# Fitting a minibinder to the thioesterase YigI

A lysine near the end of the target's chain marks this site. It stands on a strand among hydrophobic side chains, with arginines nearby. The target is the medium/long-chain acyl-CoA thioesterase YigI from Methylobacterium, and the binder is a helical protein of 80 residues.

Target sequence: MTASFDPAEAGWQTVALSEFMDLIGPVWQRHTDESTHYGLLVAEKHRNRNGVAHGGVMATLLDMALGRTSSEAQGGRKQATINLDVQFLAPVQVGEFLVAECRVVRATRSIMFMHGTLRVGERVCAVAQGTWKILGA

Starting binder: SEYDEEVLSKNPEAKEAVDLILKGVKEGKSDKDILKAAKEFIKDSDPIKINYVKAAFALFKADGDFDAEDIIAIIIESFR

Backbone model:
């Protein structure tokens, strides 16, 4: 992957989320047969003091992606994060395209147990698991 | 019926909490009363392990849309 990666040319589309996510954004999405993937092109505004993507940015992308995946699995119902555990496994450089892929591990009537990864290409940069409450009517 | 038997067999505290909840269900107690009893049962537990459960229970109360299986699932997960 070169620093000139263009998500739009690779079939990604921006997604409208929230004012907070706009500060991190733009966030990209791509629908697959199995799930929606989310992407972030890491830019200068995302750097920590060591010059790599801030762990908080990575966690923010995961929280949004896991939450939206849990909501989509439940017919678009609103959700709230109960717990997000993240293991940071590799640094991410400015210019890299960071992709979140999430799945439902298990569910009860209103609790979603979720798993997600962040990758740059084949390099796994973070893994996460957590729980989300699907909110009632 | 499909509770994680490995977690329960290895964690007597989790088993006791689940039994308390199931007893409340059998006695016809409301989900709200079952939640209250579960909160009292765990209040003296290890704070690090229990903060996850306390946060979830607060959200159950605020949302109002929960049942005993939701409560049991959170407890079991806190011991996993």

That lysine is the target's Lys133. The binder faces it and the surrounding strands and loops with helix 4, helix 5 and the loop between them. All structures and outcomes here are computed, with nothing measured in a lab. Each step alters the best design so far and is ranked against it.

## 1. D65S

The binder's Asp65, in the loop between those helices, forms a salt bridge with the target's Arg109, touches Gly136 and hydrogen-bonds through its backbone to Lys133. Would swapping the starting design for the D65S variant improve predicted binding?

No, it is a setback. The variant cannot be placed on the target with confidence, so its contacts are unknown. Serine has the same backbone but no charge, which suggests that the pairing with Arg109 matters.

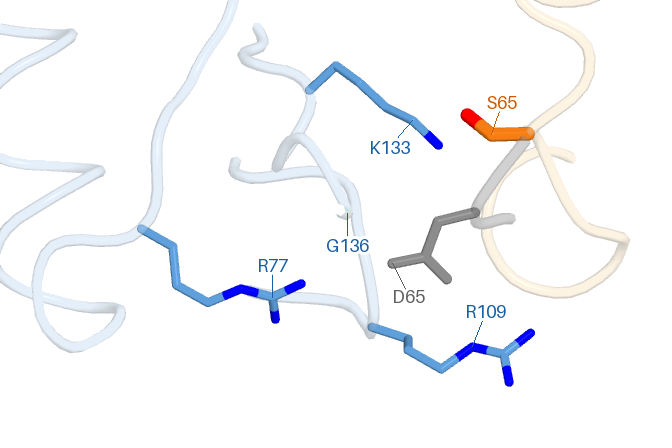
D65S near the target's Arg77, Arg109, Lys133 and Gly136, with the old side chain gray, the new one orange and target residues blue. Each close-up shows one of several predicted models, with close polar atoms joined by dashes; some don't hold up in repeat predictions, and the text doesn't count them.

## 2. Y52F/D70Q

The binder's Tyr52, on helix 4, rests against the target's Ile82, Asn83 and Thr131, hydrogen-bonding to the last. Its Asp70, on helix 5, hydrogen-bonds to the target's Thr108 and Ser110, pairs with Arg109 and touches Ile111. Which is predicted to bind more tightly, Y52F/D70Q or the starting design?

The starting design, by a wide margin. No reliable binding mode emerges for the variant. Losing the tyrosine hydroxyl, the aspartate charge or both could be responsible, and this step cannot separate them.

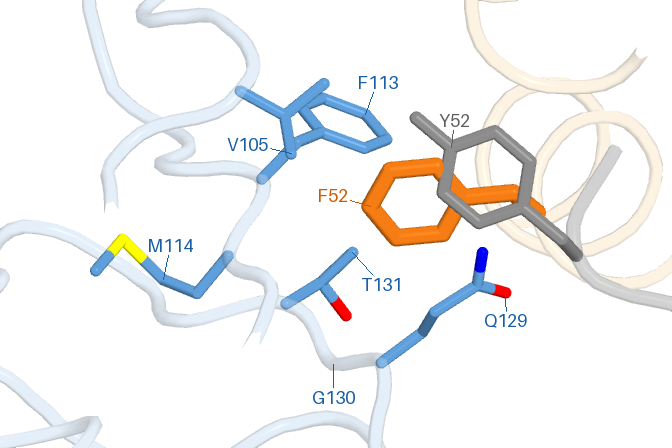
Y52F with the binders overlaid, near target residues including Phe113, Gln129 and Thr131.

## 3. D65E

D65E lengthens the binder's loop acid that pairs with the target's Arg109. Is modelled binding better afterward, or not?

It is worse, and the binder's placement becomes uncertain. Since serine and glutamate both fall short, the position probably needs a negative charge held at aspartate's shorter reach.

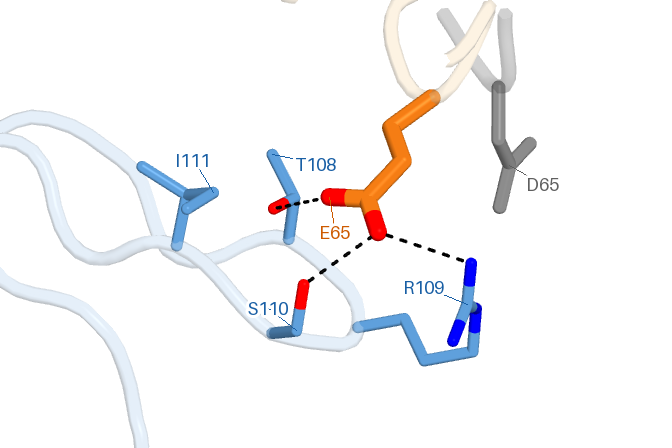
D65E with the binders overlaid, beside the target's Thr108, Arg109, Ser110 and Ile111.

## 4. D67K

Asp67, in the same binder loop, also forms a salt bridge with the target's Arg109. Is D67K predicted to strengthen or weaken binding?

It is predicted to weaken it. The modelled complex is too uncertain to read, but a lysine here would plausibly turn attraction to the arginine into repulsion.

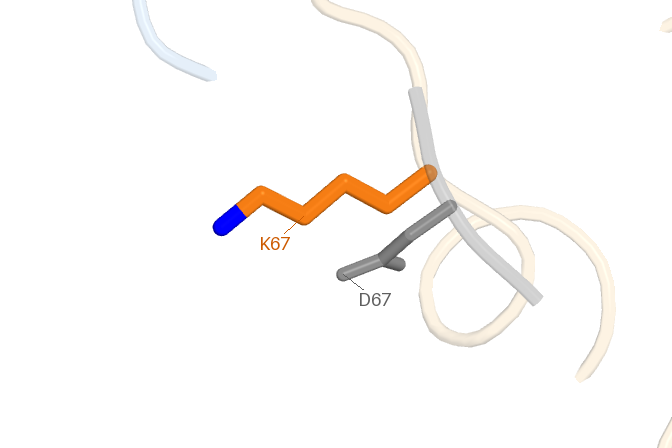
D67K with the binders overlaid and no target residue close enough to draw.

## 5. L59Y

The binder's Leu59, on helix 4, lies against the target's Ala80, Ile82 and Lys133. Would adopting L59Y improve predicted binding?

No, it is a lateral move, and the starting design stays. Tyrosine touches the same residues. Elsewhere, gains such as a salt bridge from the binder's Asp65 to Lys133 come with losses such as the hydrogen bond from its Tyr52 to Thr131. The patch seems to accept a ring without net benefit.

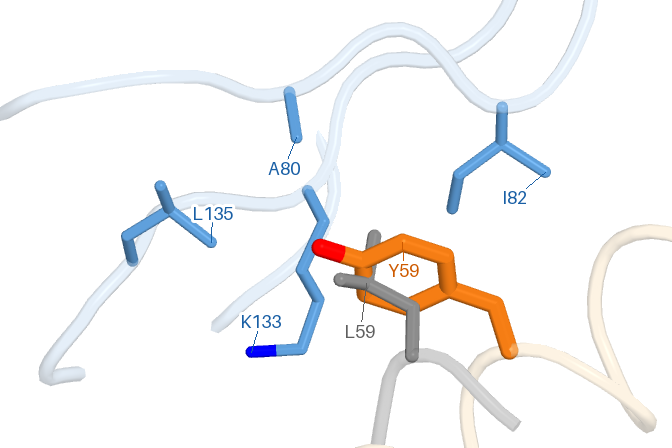
L59Y beside the target's Ala80, Ile82, Lys133 and Leu135.

## 6. D63M

The binder's Asp63, on helix 4, forms a salt bridge with the target's Lys133, touches Leu135 and hydrogen-bonds to the backbone of Gly136. Between D63M and the starting design, which is expected to hold the target more tightly?

The starting design. The variant has no dependable position on the target. Methionine offers hydrophobic bulk, which apparently cannot replace the polar bonds of a carboxylate.

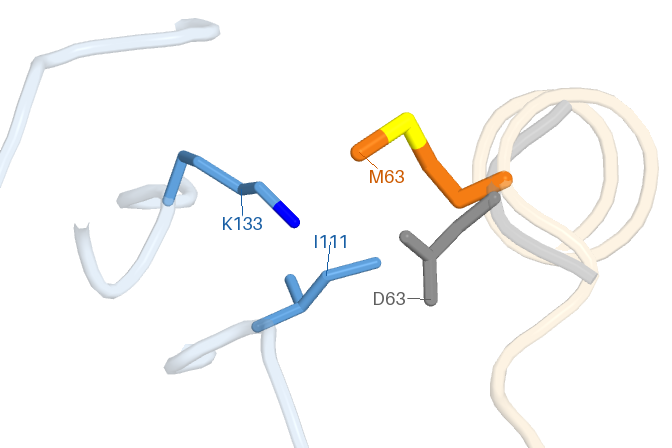
D63M with the binders overlaid, near the target's Ile111 and Lys133.

## 7. D70L

D70L puts a similarly branched but nonpolar side chain where the binder's Asp70 bonds to the target loop of Thr108, Arg109 and Ser110. Is computed binding better with it?

No, it is far worse, and how the proteins meet is left unresolved. Leucine's side chain cannot accept hydrogen bonds, so it likely leaves that loop's hydroxyls and backbone without a partner.

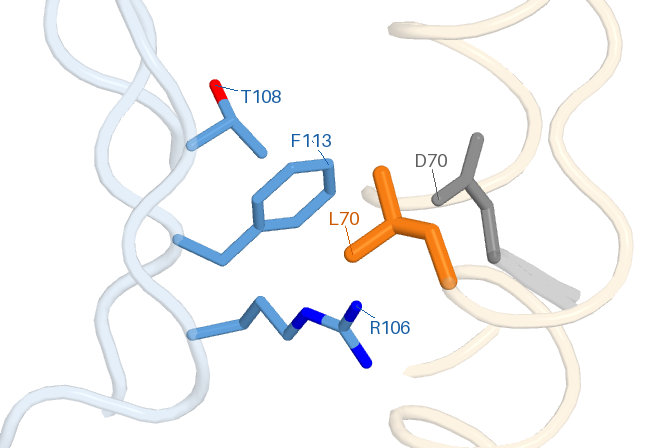
D70L with the binders overlaid, near the target's Arg106, Thr108 and Phe113.

## 8. D63G

D63G removes the binder side chain that reaches the target's Lys133, Leu135 and Gly136. Does the prediction call for stronger or weaker binding?

Weaker, with no trustworthy arrangement to inspect. Glycine can loosen a helix, but methionine also loses ground here, so the missing carboxylate is the simpler explanation.

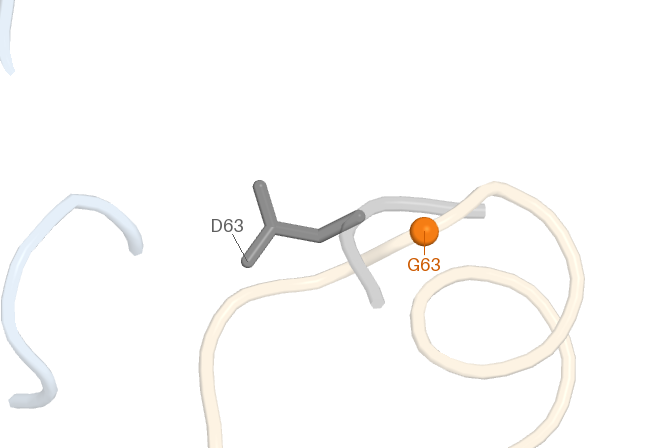
D63G with the binders overlaid and no target residue within drawing range.

## 9. D70G

The binder's Asp70 holds the target's Thr108 and Ser110 by hydrogen bonds and Arg109 by charge. Would trading it for glycine, in D70G, improve expected binding?

No, it is a large setback, and the binding geometry is in doubt. Glycine and leucine both fare badly despite their different sizes, which points to lost polar bonds more than to crowding.

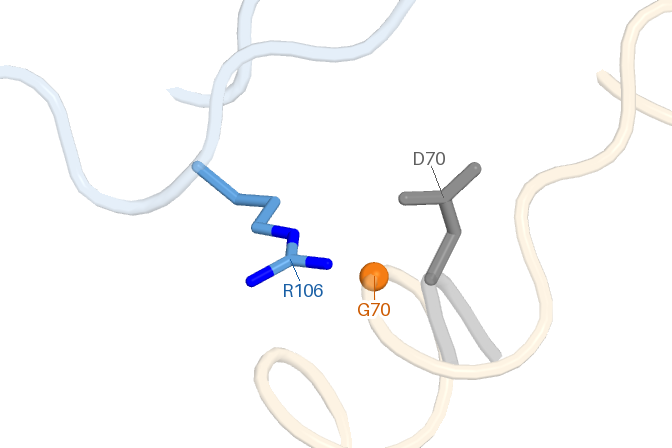
D70G with the binders overlaid, near the target's Arg106.

## 10. Y52K/F60M

On the binder's helix 4, Tyr52 meets the target's Ile82, Asn83 and Thr131, while Phe60 leans on the target's Ile111 and Lys133. Compare Y52K/F60M with the starting design: which is modelled as the tighter binder?

The variant, by far, and it becomes the best design so far. Lys52 keeps Asn83, gives up Ile82 and Thr131, and forms a salt bridge with the target's Asp85. Met60 touches the same residues as the phenylalanine, while the binder's Leu59 loses Ile82. The new charge pair is an appealing explanation, but flexible methionine may also fit better, and neither change is tested alone.

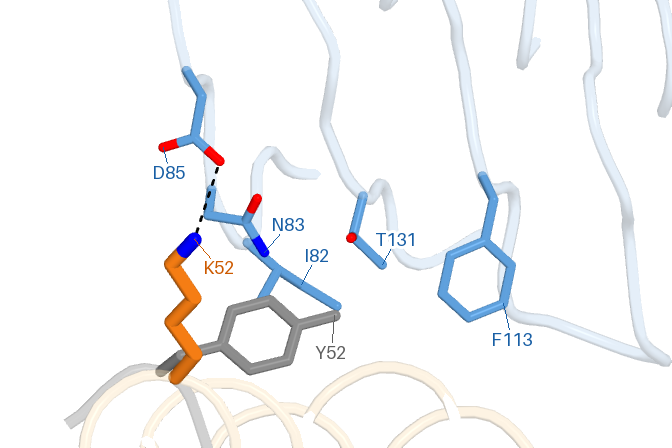
Y52K among the target's Ile82, Asn83, Asp85, Phe113 and Thr131.

## 11. E77N

In the design now carrying Y52K/F60M, Glu77 on helix 5 rests on the target's Phe113. Is predicted binding better after E77N, or not?

It is about the same, so glutamate stays. Asn77 still touches Phe113, suggesting that this contact does not need a charge.

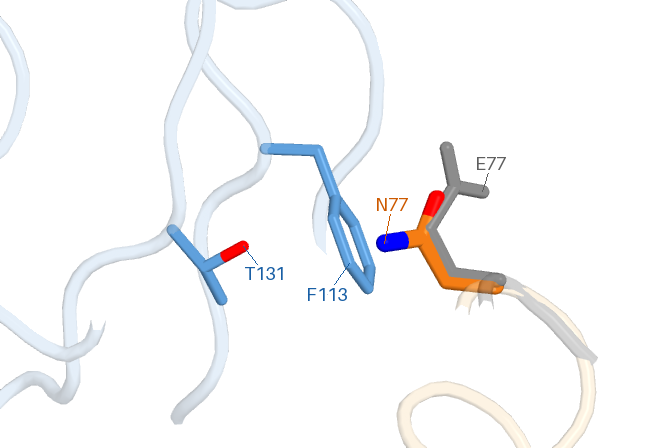
E77N beside the target's Phe113 and Thr131.

## 12. D63N

The binder's Asp63 still pairs with the target's Lys133 and contacts Leu135 and Gly136. Is D63N, which keeps the shape and removes the charge, predicted to strengthen or weaken binding?

It is predicted to weaken it greatly, leaving no convincing fit to the target. Because asparagine is so close to aspartate in size, the charge facing Lys133 is probably what counts.

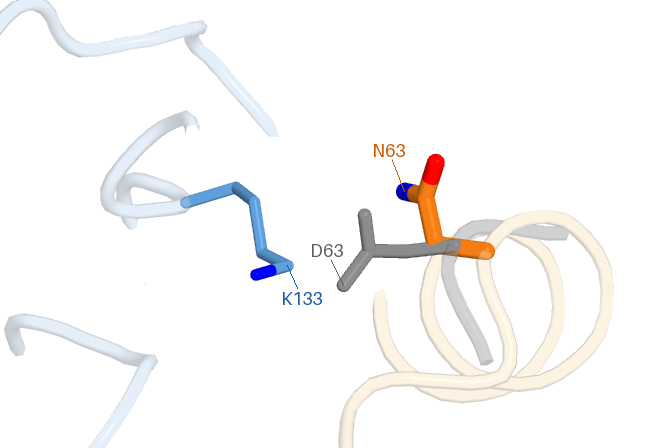
D63N with the binders overlaid, near the target's Lys133.

## 13. D63A/D70E

The binder's Asp63 bridges to the target's Lys133, and its Asp70 now hydrogen-bonds to the target's Thr108, Ser110 and Arg109 backbone while touching Ile111. Would swapping the best design so far for D63A/D70E improve modelled binding?

No, it is a severe setback, and the new contacts cannot be assigned. The other results at position 63 suggest that losing that charge could be enough, so the effect of glutamate at 70 remains open.

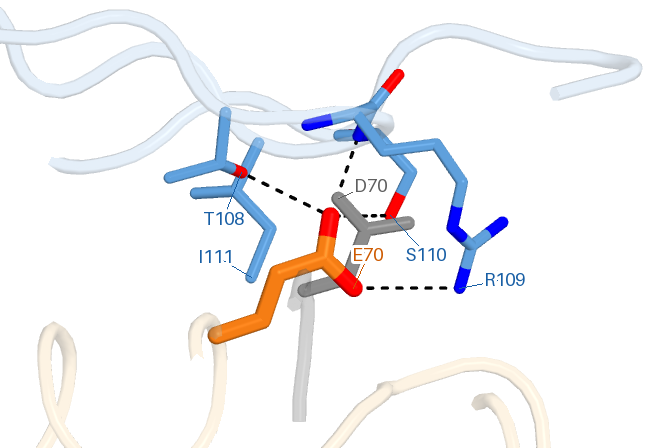
D70E beside the target's Thr108, Arg109, Ser110 and Ile111.

## 14. L59M

At this point the binder's Leu59 touches only the target's Lys133. Which is predicted to bind more tightly, L59M or the best design so far?

The L59M variant, which is carried forward. Met59 reaches the target's Ala80 and Ile82 as well as Lys133, and the binder's Glu77 gains packing and a salt bridge with the target's Arg106. Tyrosine covers the same patch without benefit in the starting design, so methionine's slim, flexible shape may matter more than reach alone.

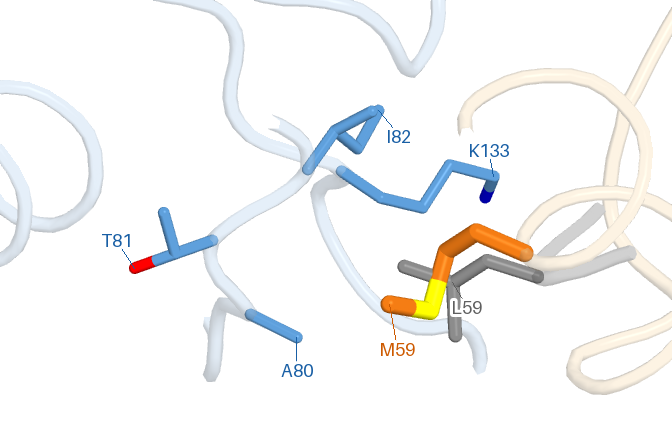
L59M beside the target's Ala80, Thr81, Ile82 and Lys133.

## 15. I42F

The binder's Ile42 sits on helix 3 and makes no lasting contact with the target. Is computed binding better after I42F, or not?

Better, yes, and the change is kept. Phe42 has no consistent target partner either, so the contacts do not explain the gain. An effect on the binder's own packing is one possibility.

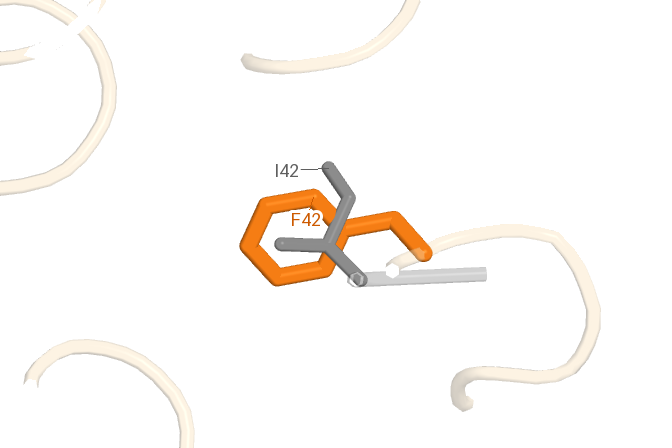
I42F, with no target residue near enough to show.

## 16. D63N

With Met59 and Phe42 in place, the binder's Asp63 still engages the target's Lys133, Leu135 and Gly136. Is D63N expected to strengthen or weaken binding in this setting?

It is expected to weaken it sharply. Asn63 keeps Leu135 but loses the salt bridge to Lys133 and the hydrogen bond to Gly136. The backbone of the binder's Gly64 picks up Lys133, while its Asp4 loses a salt bridge with the target's Arg106. A neutral hydrogen bond to the lysine appears to be a poor substitute for a charge pair.

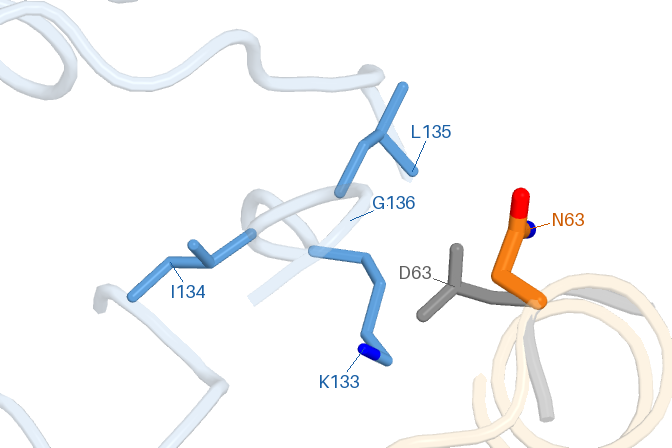
D63N beside the target's Lys133, Ile134, Leu135 and Gly136.

## 17. E77D

The binder's Glu77 now lies against the target's Phe113 and Arg106, forming a salt bridge with the arginine. Would moving to the shorter acid of E77D improve predicted binding?

No, it is a setback. Asp77 keeps Phe113 but loses Arg106, probably for lack of reach. The similarly short asparagine may be harmless in step 11 because that design has no such bridge to lose.

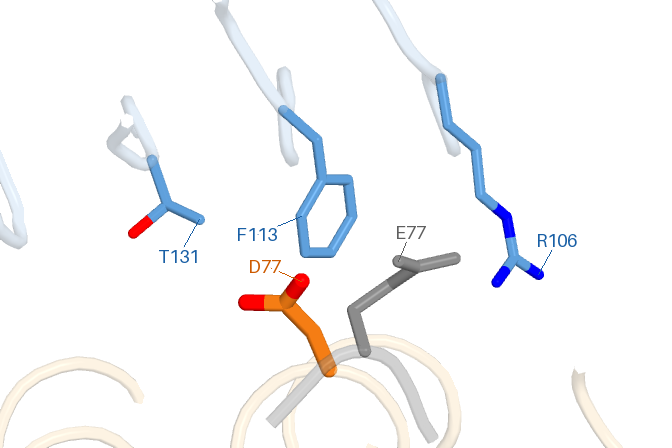
E77D near the target's Arg106, Phe113 and Thr131.

## What does this target want from a binder?

The best design overall carries I42F/Y52K/L59M/F60M. It ranks far above the start in predicted binding, and its interface is modelled with confidence.

Final binder: SEYDEEVLSKNPEAKEAVDLILKGVKEGKSDKDILKAAKEFFKDSDPIKINKVKAAFAMMKADGDFDAEDIIAIIIESFR

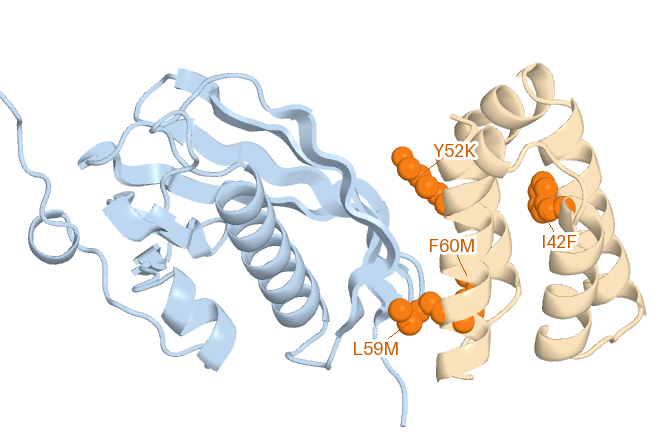
The whole final complex, with the target pale blue, the binder pale orange and side chains that differ from the start as orange spheres.

Above all, the predictions favor a cluster of aspartates on the binder. Asp63 pairs with the target's Lys133, Asp65 with Arg77 and Arg109, and Asp67 with Arg109, while Asp70 hydrogen-bonds to Thr108 and Ser110.

Beside this cluster, they favor hydrophobic cover for the target's strands: the binder's Met59 over Ala80 and Ile82, supported by its unvaried Ala56, Ala73 and Ile74 on Ile82, Ile111 and Phe113. Lysine at binder position 52, facing Asp85, and methionine at 60, on Ile111, are favored as a pair. Position 77 suits a glutamate long enough to reach the target's Arg106, and phenylalanine at 42 helps for reasons the interface does not reveal.

The predictions argue against removing the charge at binder positions 63, 65 or 70, reversing it at 67, lengthening the acid at 65, or shortening the one at 77 once it reaches the arginine. On this surface, the length of an acid appears to matter along with its charge.